The target is ClpC1 from Actinomycetes, the ATP-binding subunit of the ATP-dependent Clp protease; the sequence shown may be just one domain.

Target sequence: MGVTKQAAQKKFVPKASDDAPMDASQGFSRFTPRARNVVVVSQNEAHRLRSTAISPAHLVLGLLAQPDSLGYRFLAAQGPSADEIREAALAVTGPTLDADAEQAPLIPFDAAARKALELTFREALRLGHDYAGTEHVLLALLENENGDGLLTSLGVTKARVEADLVAALDLS

The starting binder, a minibinder of 73 residues: LIYYYEIEKMSRKERLKTIKKLKEKYKDDPIEDFRKEVENAEKATDEEVFEYLFDLVNHEQQDAMEKSPFFKI

Backbone model:
Amino acid sequence: MGVTKQAAQKKFVPKASDDAPMDASQGFSRFTPRARNVVVVSQNEAHRLRSTAISPAHLVLGLLAQPDSLGYRFLAAQGPSADEIREAALAVTGPTLDADAEQAPLIPFDAAARKALELTFREALRLGHDYAGTEHVLLALLENENGDGLLTSLGVTKARVEADLVAALDLS
Amino acid sequence: LIYYYEIEKMSRKERLKTIKKLKEKYKDDPIEDFRKEVENAEKATDEEVFEYLFDLVNHEQQDAMEKSPFFKI
């Protein structure tokens, strides 16, 4: 069962060839393979849960599925366990379809999730990066919560995560 | 679209059939390791067949999401 997600992580590294500033109109082309997998897993989780929309909570579930990523590592360093984070996310994934309702093949992002993905590009740009990684997804989720949300309620803060990220980049 | 939890429920025969379908759908994609792995699926172990199908499904999902309303406007 776990082999499935690891195999998916290895297949696409899109080349970034655009000189223009990064934004949401560029789609997945600037996302690292692991960041793309966060989004793919969020779609799969929403479908499995029969959610009517992909929420920031589903993106958190996607991030937990990328244990080799910087975003996961920084999140895991904040105190809460992966199981505590998963439980908190599952509690707020939002409305689901009735068991017998037909489910859409591609589940739309809700407004908050779309905002988080847009903020991902802005966080990458703010840090001077020409790629959007799982670390930028995590920073964007925290920015989108604005001090009131599932990660914040567990004691995870953008300030601490960013401090860890900056420290890690200075050492490399 | 095919989802990861559906692949887990498929028999080897169903997986091979789905591989053939997706391979045809993406036959014109650029040459990559992914294409080489798909060409060997019928002679592969059950684990290799699962991994080949997973990679094709991942590609299809990324393609669909790149075309989604989130990335248009």

The site centers on a target helix bearing Arg36, Val39, Val40, Asn44 and His47, flanked by loops carrying Phe12, Phe28, Leu106 and Phe109. The binder meets it mainly with its N-terminus, fourth helix and C-terminal tail. Every structure and binding effect described here is predicted by computation, not measured. Each trial is compared with the parent sequence, meaning the best design so far.

## Trial 1

Q: What does Phe71Val do in the binder's tail?

A: Predicted binding is essentially unchanged. Phe71 lies against the target's Gly27 and Phe28, whereas valine meets Leu106 and Phe109. One hydrophobic contact may simply compensate for another. The parent sequence stays.

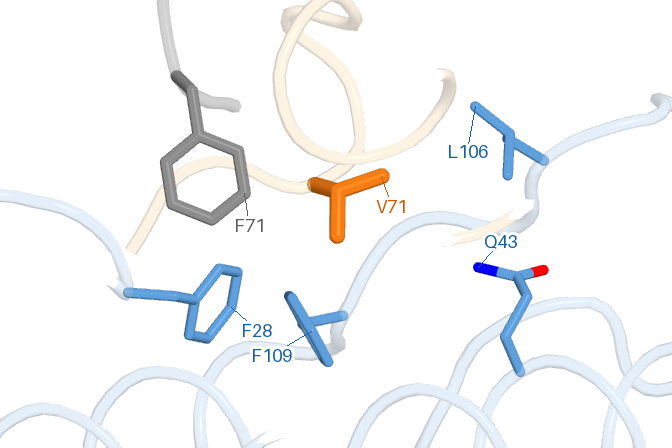
Phe71Val overlaid near target Phe28, Leu106 and Phe109, with the old side chain gray, the new one orange and target residues blue. Only one of the repeated predictions is pictured each time, with dashes for its possible hydrogen bonds; the discussion ignores those that don't recur across predictions.

## Trial 2

Q: How does Glu51Leu + Gln61Arg + Pro69Ile fare?

A: It is predicted to bind far more weakly and is dropped. No reliable pose emerges. Of the original binder residues, only Gln61 holds steady contacts, resting on target Val40 and hydrogen-bonding to Asn44. A long, charged arginine may fit poorly there, though the other replacements could contribute.

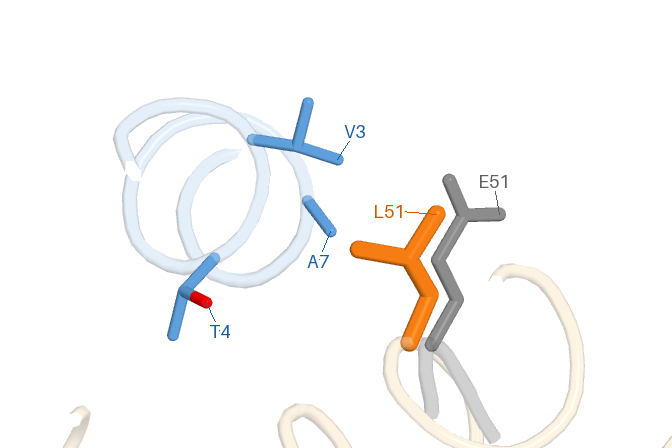
Glu51Leu in an overlay with target Val3, Thr4 and Ala7.

## Trial 3

Q: What follows from Glu47Asp + Asp55Glu in the fourth helix?

A: The variant performs about equally in silico, so the parent sequence stands. Both replacements preserve charge. Binder position 47 has no lasting target contact, and position 55 goes from grazing target Ala8 to grazing Phe12. A new hydrogen bond from binder Asn58 to target Asn37 brings no evident gain.

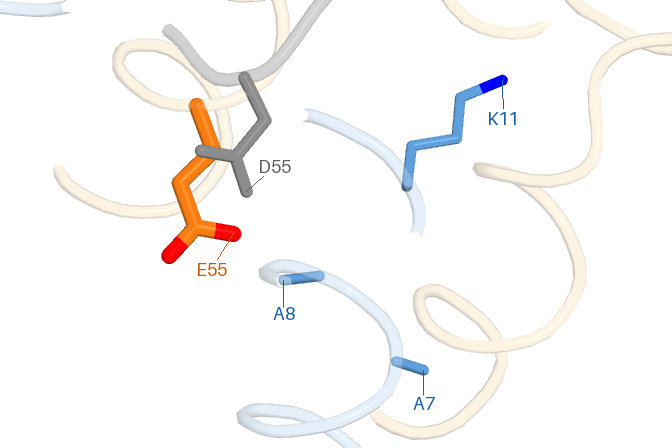
Asp55Glu beside target Ala7, Ala8 and Lys11.

## Trial 4

Q: What is the effect of Gln61Tyr + Met65Leu + Phe70Asn?

A: This variant is expected to be a weaker binder and is set aside. Besides binder Gln61, it alters Met65, which sits on target Phe28, Val39 and Val40, and Phe70, which covers target Phe109 and Leu117. With the new pose uncertain, the loss cannot be traced to any one replacement.

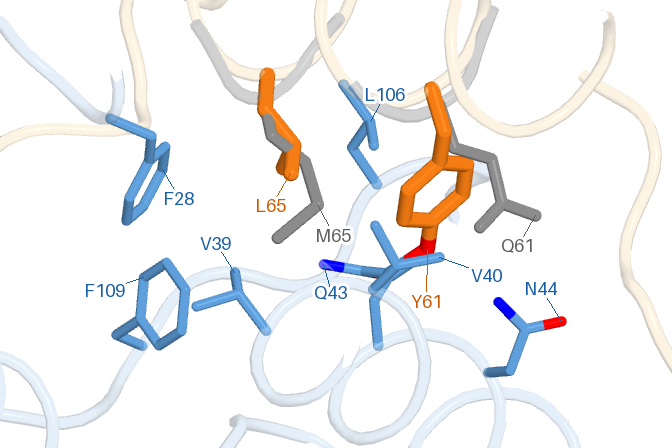
Met65Leu and Gln61Tyr among target Phe28, Val39, Val40 and Asn44.

## Trial 5

Q: Where does Met65Val + Phe70Val lead?

A: It is predicted to destabilize the complex severely and is discarded. Both binder positions stay hydrophobic but shrink. Valine may be too short to reach the target's Phe28, Val39 and Val40 as Met65 does, but no dependable pose is available to check this.

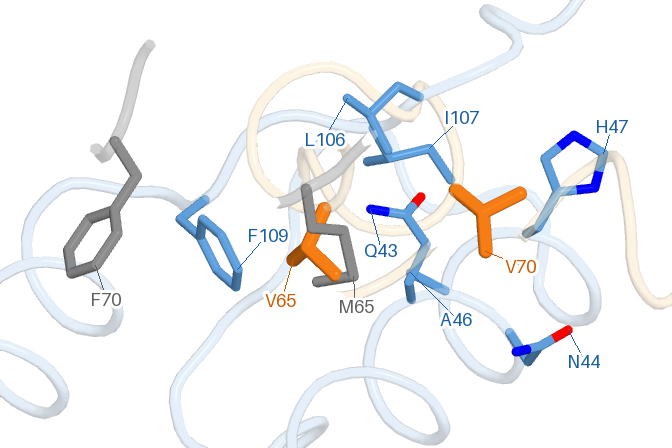
Met65Val and Phe70Val overlaid, with target Gln43, Leu106 and Phe109.

## Trial 6

Q: How does the fourth helix respond to Gln61Tyr + Gln62Tyr?

A: The variant underperforms in silico and is not kept. In the parent sequence, Gln61 engages target Val40 and Asn44, while Gln62 only brushes Phe12, Arg36, Asn37 and Val40. Adjacent aromatic rings might crowd this helix contact, although the variant's placement is unresolved.

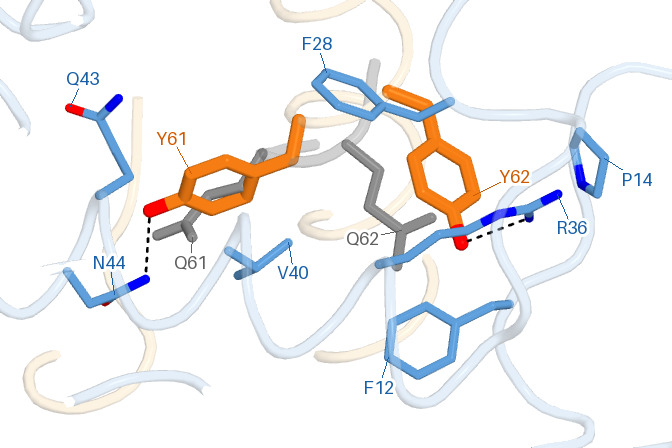
Gln61Tyr and Gln62Tyr near target Phe12, Arg36, Val40 and Asn44.

## Trial 7

Q: What comes of Pro30Leu, in the loop after the binder's second helix?

A: It is predicted to bind more tightly and becomes the parent sequence. Pro30 has no stable target contact, but leucine settles against target Phe12. The neighboring backbone also engages: binder Asp29 hydrogen-bonds to target Val13, and binder Ile31 to target Lys11, against which it also packs. Removing proline's rigid ring plausibly lets the loop line up with the target's backbone, while leucine supplies a nonpolar partner for the aromatic ring.

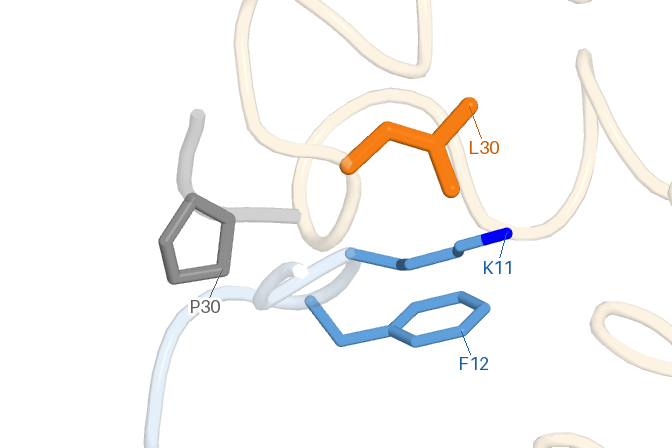
Pro30Leu overlaid beside target Lys11 and Phe12.

## Trial 8

Q: What happens with His59Val + Gln61Asp?

A: A much weaker binder is expected, and the parent sequence remains. Binder His59 leans on target Phe12, and Gln61 on Val40. Valine offers less surface, while aspartate would bring a charge close to a nonpolar side chain. Either might hurt; the modelled pose is too doubtful to say.

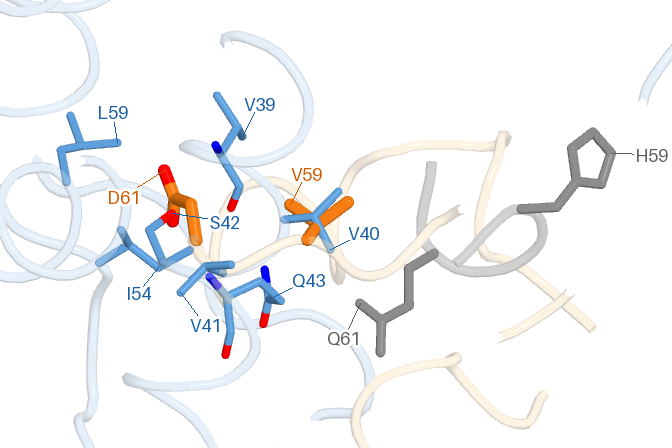
Gln61Asp and His59Val in an overlay with target Val39, Val40 and Gln43.

## Trial 9

Q: How does Tyr5Leu + Phe70Val + Ile73His compare?

A: It underperforms badly in silico and goes no further. Binder Tyr5 hydrogen-bonds to target His47 and lies against His47 and Arg48, and leucine's side chain cannot form that bond. In the binder's tail, Phe70 contacts target Phe109, and Ile73 skims Ala24, Ser25 and Gly27. Disturbing both ends may be costly, but no trustworthy pose separates the effects.

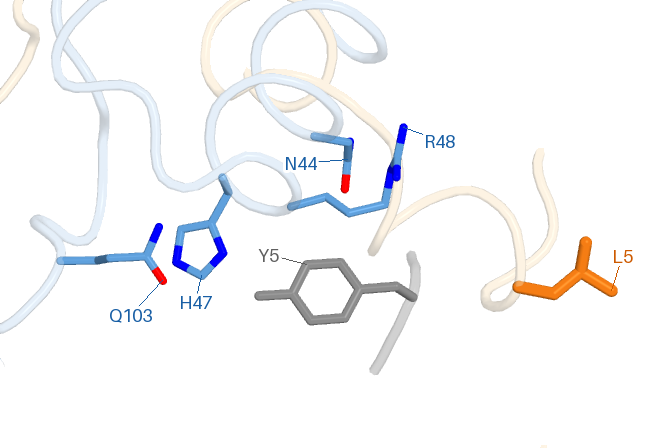
Tyr5Leu overlaid near target Asn44, His47 and Arg48.

## Trial 10

Q: What does Phe50Tyr + Met65Ile + Ile73Leu bring?

A: It is predicted to stabilize the complex greatly, and all three replacements carry forward. Binder Ile65 keeps methionine's target partners, Phe28, Val39 and Val40. Binder Leu73 now rests on target Ser25, while Tyr50 barely reaches target Gly2. Binder Gln62, Phe70 and Phe71 gain contacts with target Phe28, Glu118 and Phe109, respectively. The less flexible isoleucine may help seat the helix and tail, but no replacement can be credited alone.

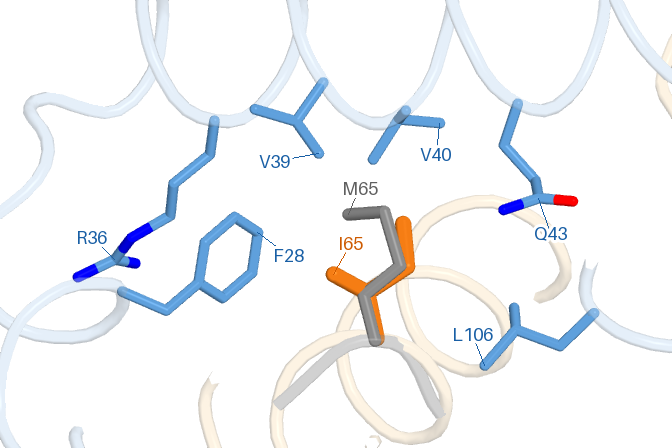
Met65Ile among target Phe28, Val39 and Val40.

## Trial 11

Q: What is the result of Phe54Trp + Gln61Glu?

A: The variant is predicted to bind much more weakly and is rejected. Tryptophan enlarges a binder side chain that lies on target Gly2 and Val3. Glutamate retains the shape of binder Gln61 but adds charge beside target Val40 and loses the amide's hydrogen-bond donor. Without a credible pose, both remain possible causes.

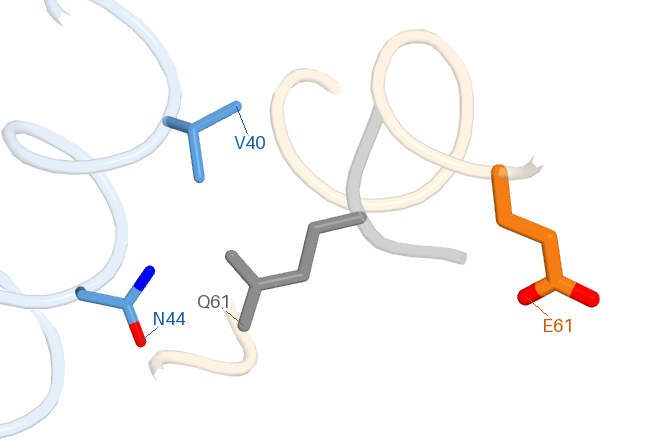
Gln61Glu overlaid next to target Val40 and Asn44.

## Trial 12

Q: What about Ile31Thr + Phe70Ser, both in binder loops?

A: The pair outperforms the parent sequence in silico and replaces it. Thr31 preserves isoleucine's backbone bond and its packing along target Lys11, Phe12 and Val13, adding hydrogen bonds to the backbone of Lys10 and Lys11. Ser70 gives up phenylalanine's contacts with target Arg114, Leu117 and Glu118, but nestles against Pro108 and Phe109 and bonds to the latter's backbone.

Binder Ile65 also reaches target Gln43 and Phe109, and binder Glu66 bonds to the backbone of target Phe28, although binder Asp63 loses its salt bridge with target Lys15. Small hydroxyl side chains seem suited to exposed target backbone, though their separate contributions are unknown.

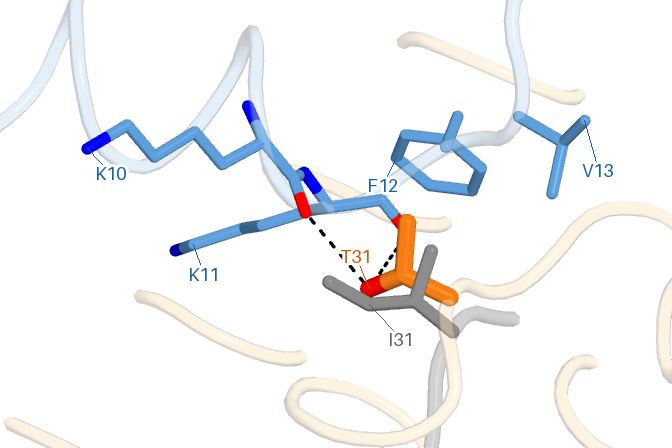
Ile31Thr alongside target Lys10, Lys11, Phe12 and Val13.

## Trial 13

Q: How does Tyr3Thr + Ile65Leu turn out?

A: Strong destabilization of the complex is predicted, so neither replacement is kept. Binder Tyr3 spans target Gln43, Asn44, His47 and Pro105, hydrogen-bonding to Gln43 and the Pro105 backbone. Threonine retains only the His47 contact, and binder Tyr5 loses its hold on that histidine. Binder Leu65 keeps most of isoleucine's partners, trading target Gln43 for Leu106. The contacts point toward the lost tyrosine, without clearing leucine.

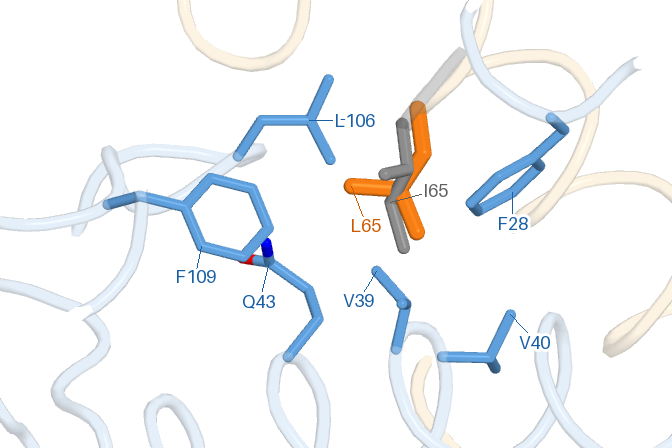
Ile65Leu amid target Phe28, Val39, Val40, Leu106 and Phe109.

## Trial 14

Q: What changes with Tyr3His + Gln62Phe + Phe71Thr?

A: Binding is predicted to be weaker, leaving the parent sequence in place. Binder His3 still meets target His47 and Pro105 but loses Gln43 and Asn44. Binder Phe62 adds target Val40 to its Phe28 and Arg36 contacts. Binder Thr71 makes only glancing contacts where phenylalanine covers target Gly27, Phe28, Phe109 and Leu117, and binder Glu66 lets go of Phe28. The losses appear to outweigh the added packing.

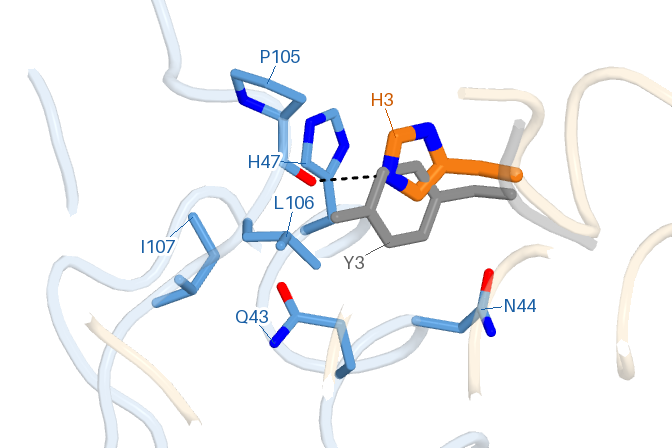
Tyr3His near target Gln43, Asn44, His47 and Pro105.

## Trial 15

Q: What does Val38Leu do in the binder's third helix?

A: It leaves predicted binding about level and is not adopted. Neither side chain makes sustained contact with the target, which probably explains why this conservative replacement matters so little.

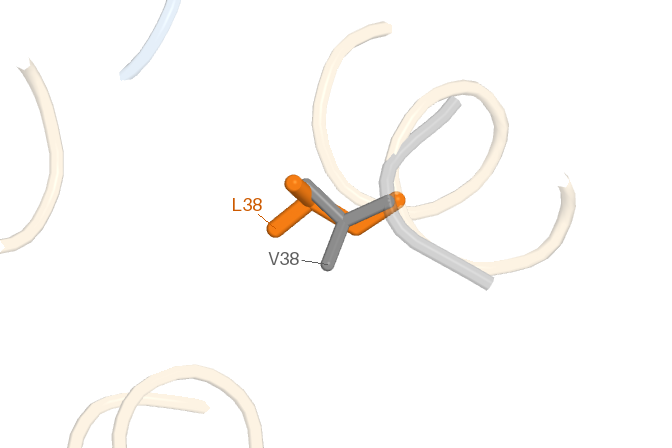
Val38Leu, with no target residue near enough to draw.

## Trial 16

Q: And how does Val38Leu + Gln61Thr perform?

A: It matches the parent sequence in silico, and the parent stays. Binder Leu38 again sits away from the target. Binder Thr61 loses glutamine's hydrogen bond to target Asn44, but keeps Val40 and picks up Gln43, while binder Gln62 and Ala64 gain contacts with target Val40 and Leu106. Since Val38Leu alone is neutral, the Asn44 bond appears dispensable when a compact, uncharged residue fills the position.

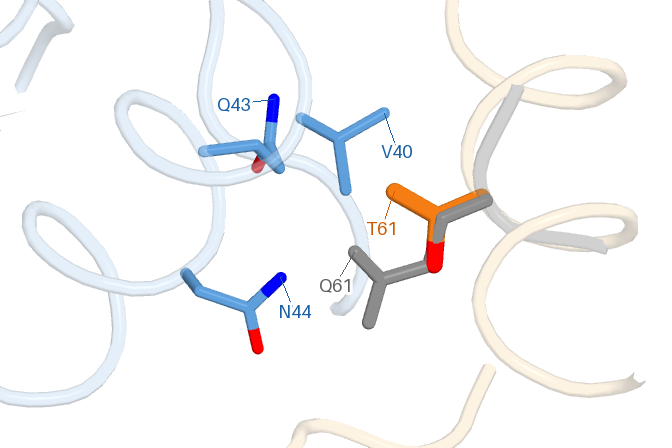
Gln61Thr beside target Val40, Gln43 and Asn44.

## Trial 17

Q: What is the outcome of Leu1Gly + Leu30His + Gln61Arg?

A: This is expected to be a far weaker binder and is not retained. Binder Leu1 only grazes target Pro105 and Leu106, but Leu30 sits on target Phe12, where histidine would be more polar. Arginine again puts bulk and charge near target Val40. No convincing pose forms, so the cause stays open.

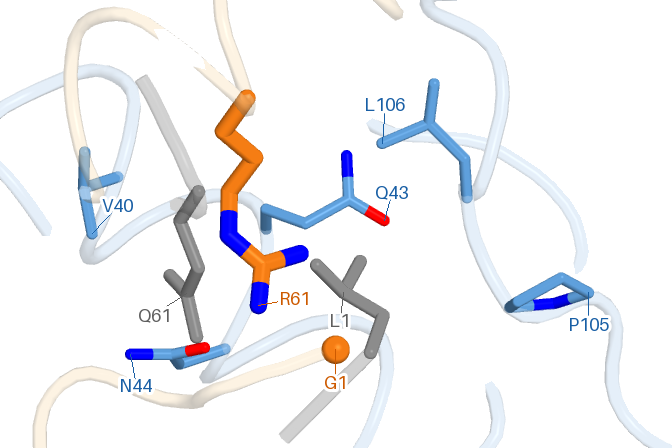
Gln61Arg and Leu1Gly with target Val40, Asn44, Pro105 and Leu106.

## The best design

The design from trial 12 is the best overall. It carries Pro30Leu + Ile31Thr + Phe50Tyr + Met65Ile + Phe70Ser + Ile73Leu and is predicted to bind far more tightly than the starting binder, with a confidently modelled interface.

Final sequence: LIYYYEIEKMSRKERLKTIKKLKEKYKDDLTEDFRKEVENAEKATDEEVYEYLFDLVNHEQQDAIEKSPSFKL

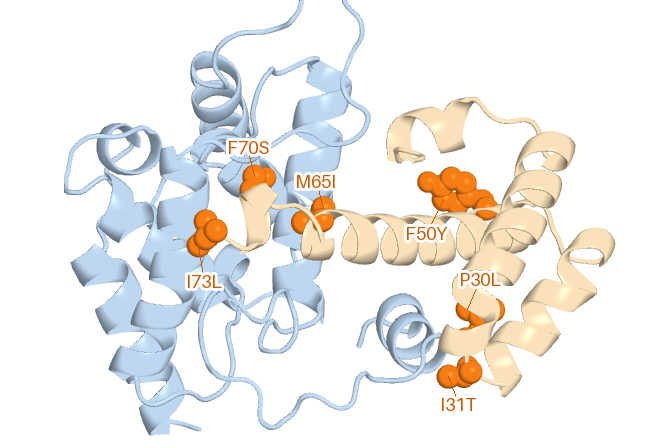
The whole final complex, with the target pale blue, the binder pale orange and side chains that differ from the start as orange spheres.

## What this target wants

The predictions favor a hydrophobic center, with binder Ile65 on target Phe28, Val39, Val40 and Phe109, and binder Phe71 alongside. At the binder's N-terminus, they favor keeping Tyr3, Tyr4 and Tyr5, whose rings and hydrogen bonds engage the target helix around Asn44 and His47.

The target's loops appear to reward backbone hydrogen bonds combined with packing. Leucine at binder position 30, against target Phe12, is the only improvement isolated to one replacement. Thr31 and Ser70 are favored as a pair, bonding to the target backbone at Lys10, Lys11 and Phe109. Acidic binder residues Asp55 and Glu66 complement target Lys11 and Lys15.

Binder position 61 seems to need a modest, uncharged side chain such as glutamine or threonine. The predictions argue against charged or aromatic residues there, smaller residues at position 3, aromatics at 62, and valine or leucine at 65. These warnings all come from combined replacements, so each remains an inference.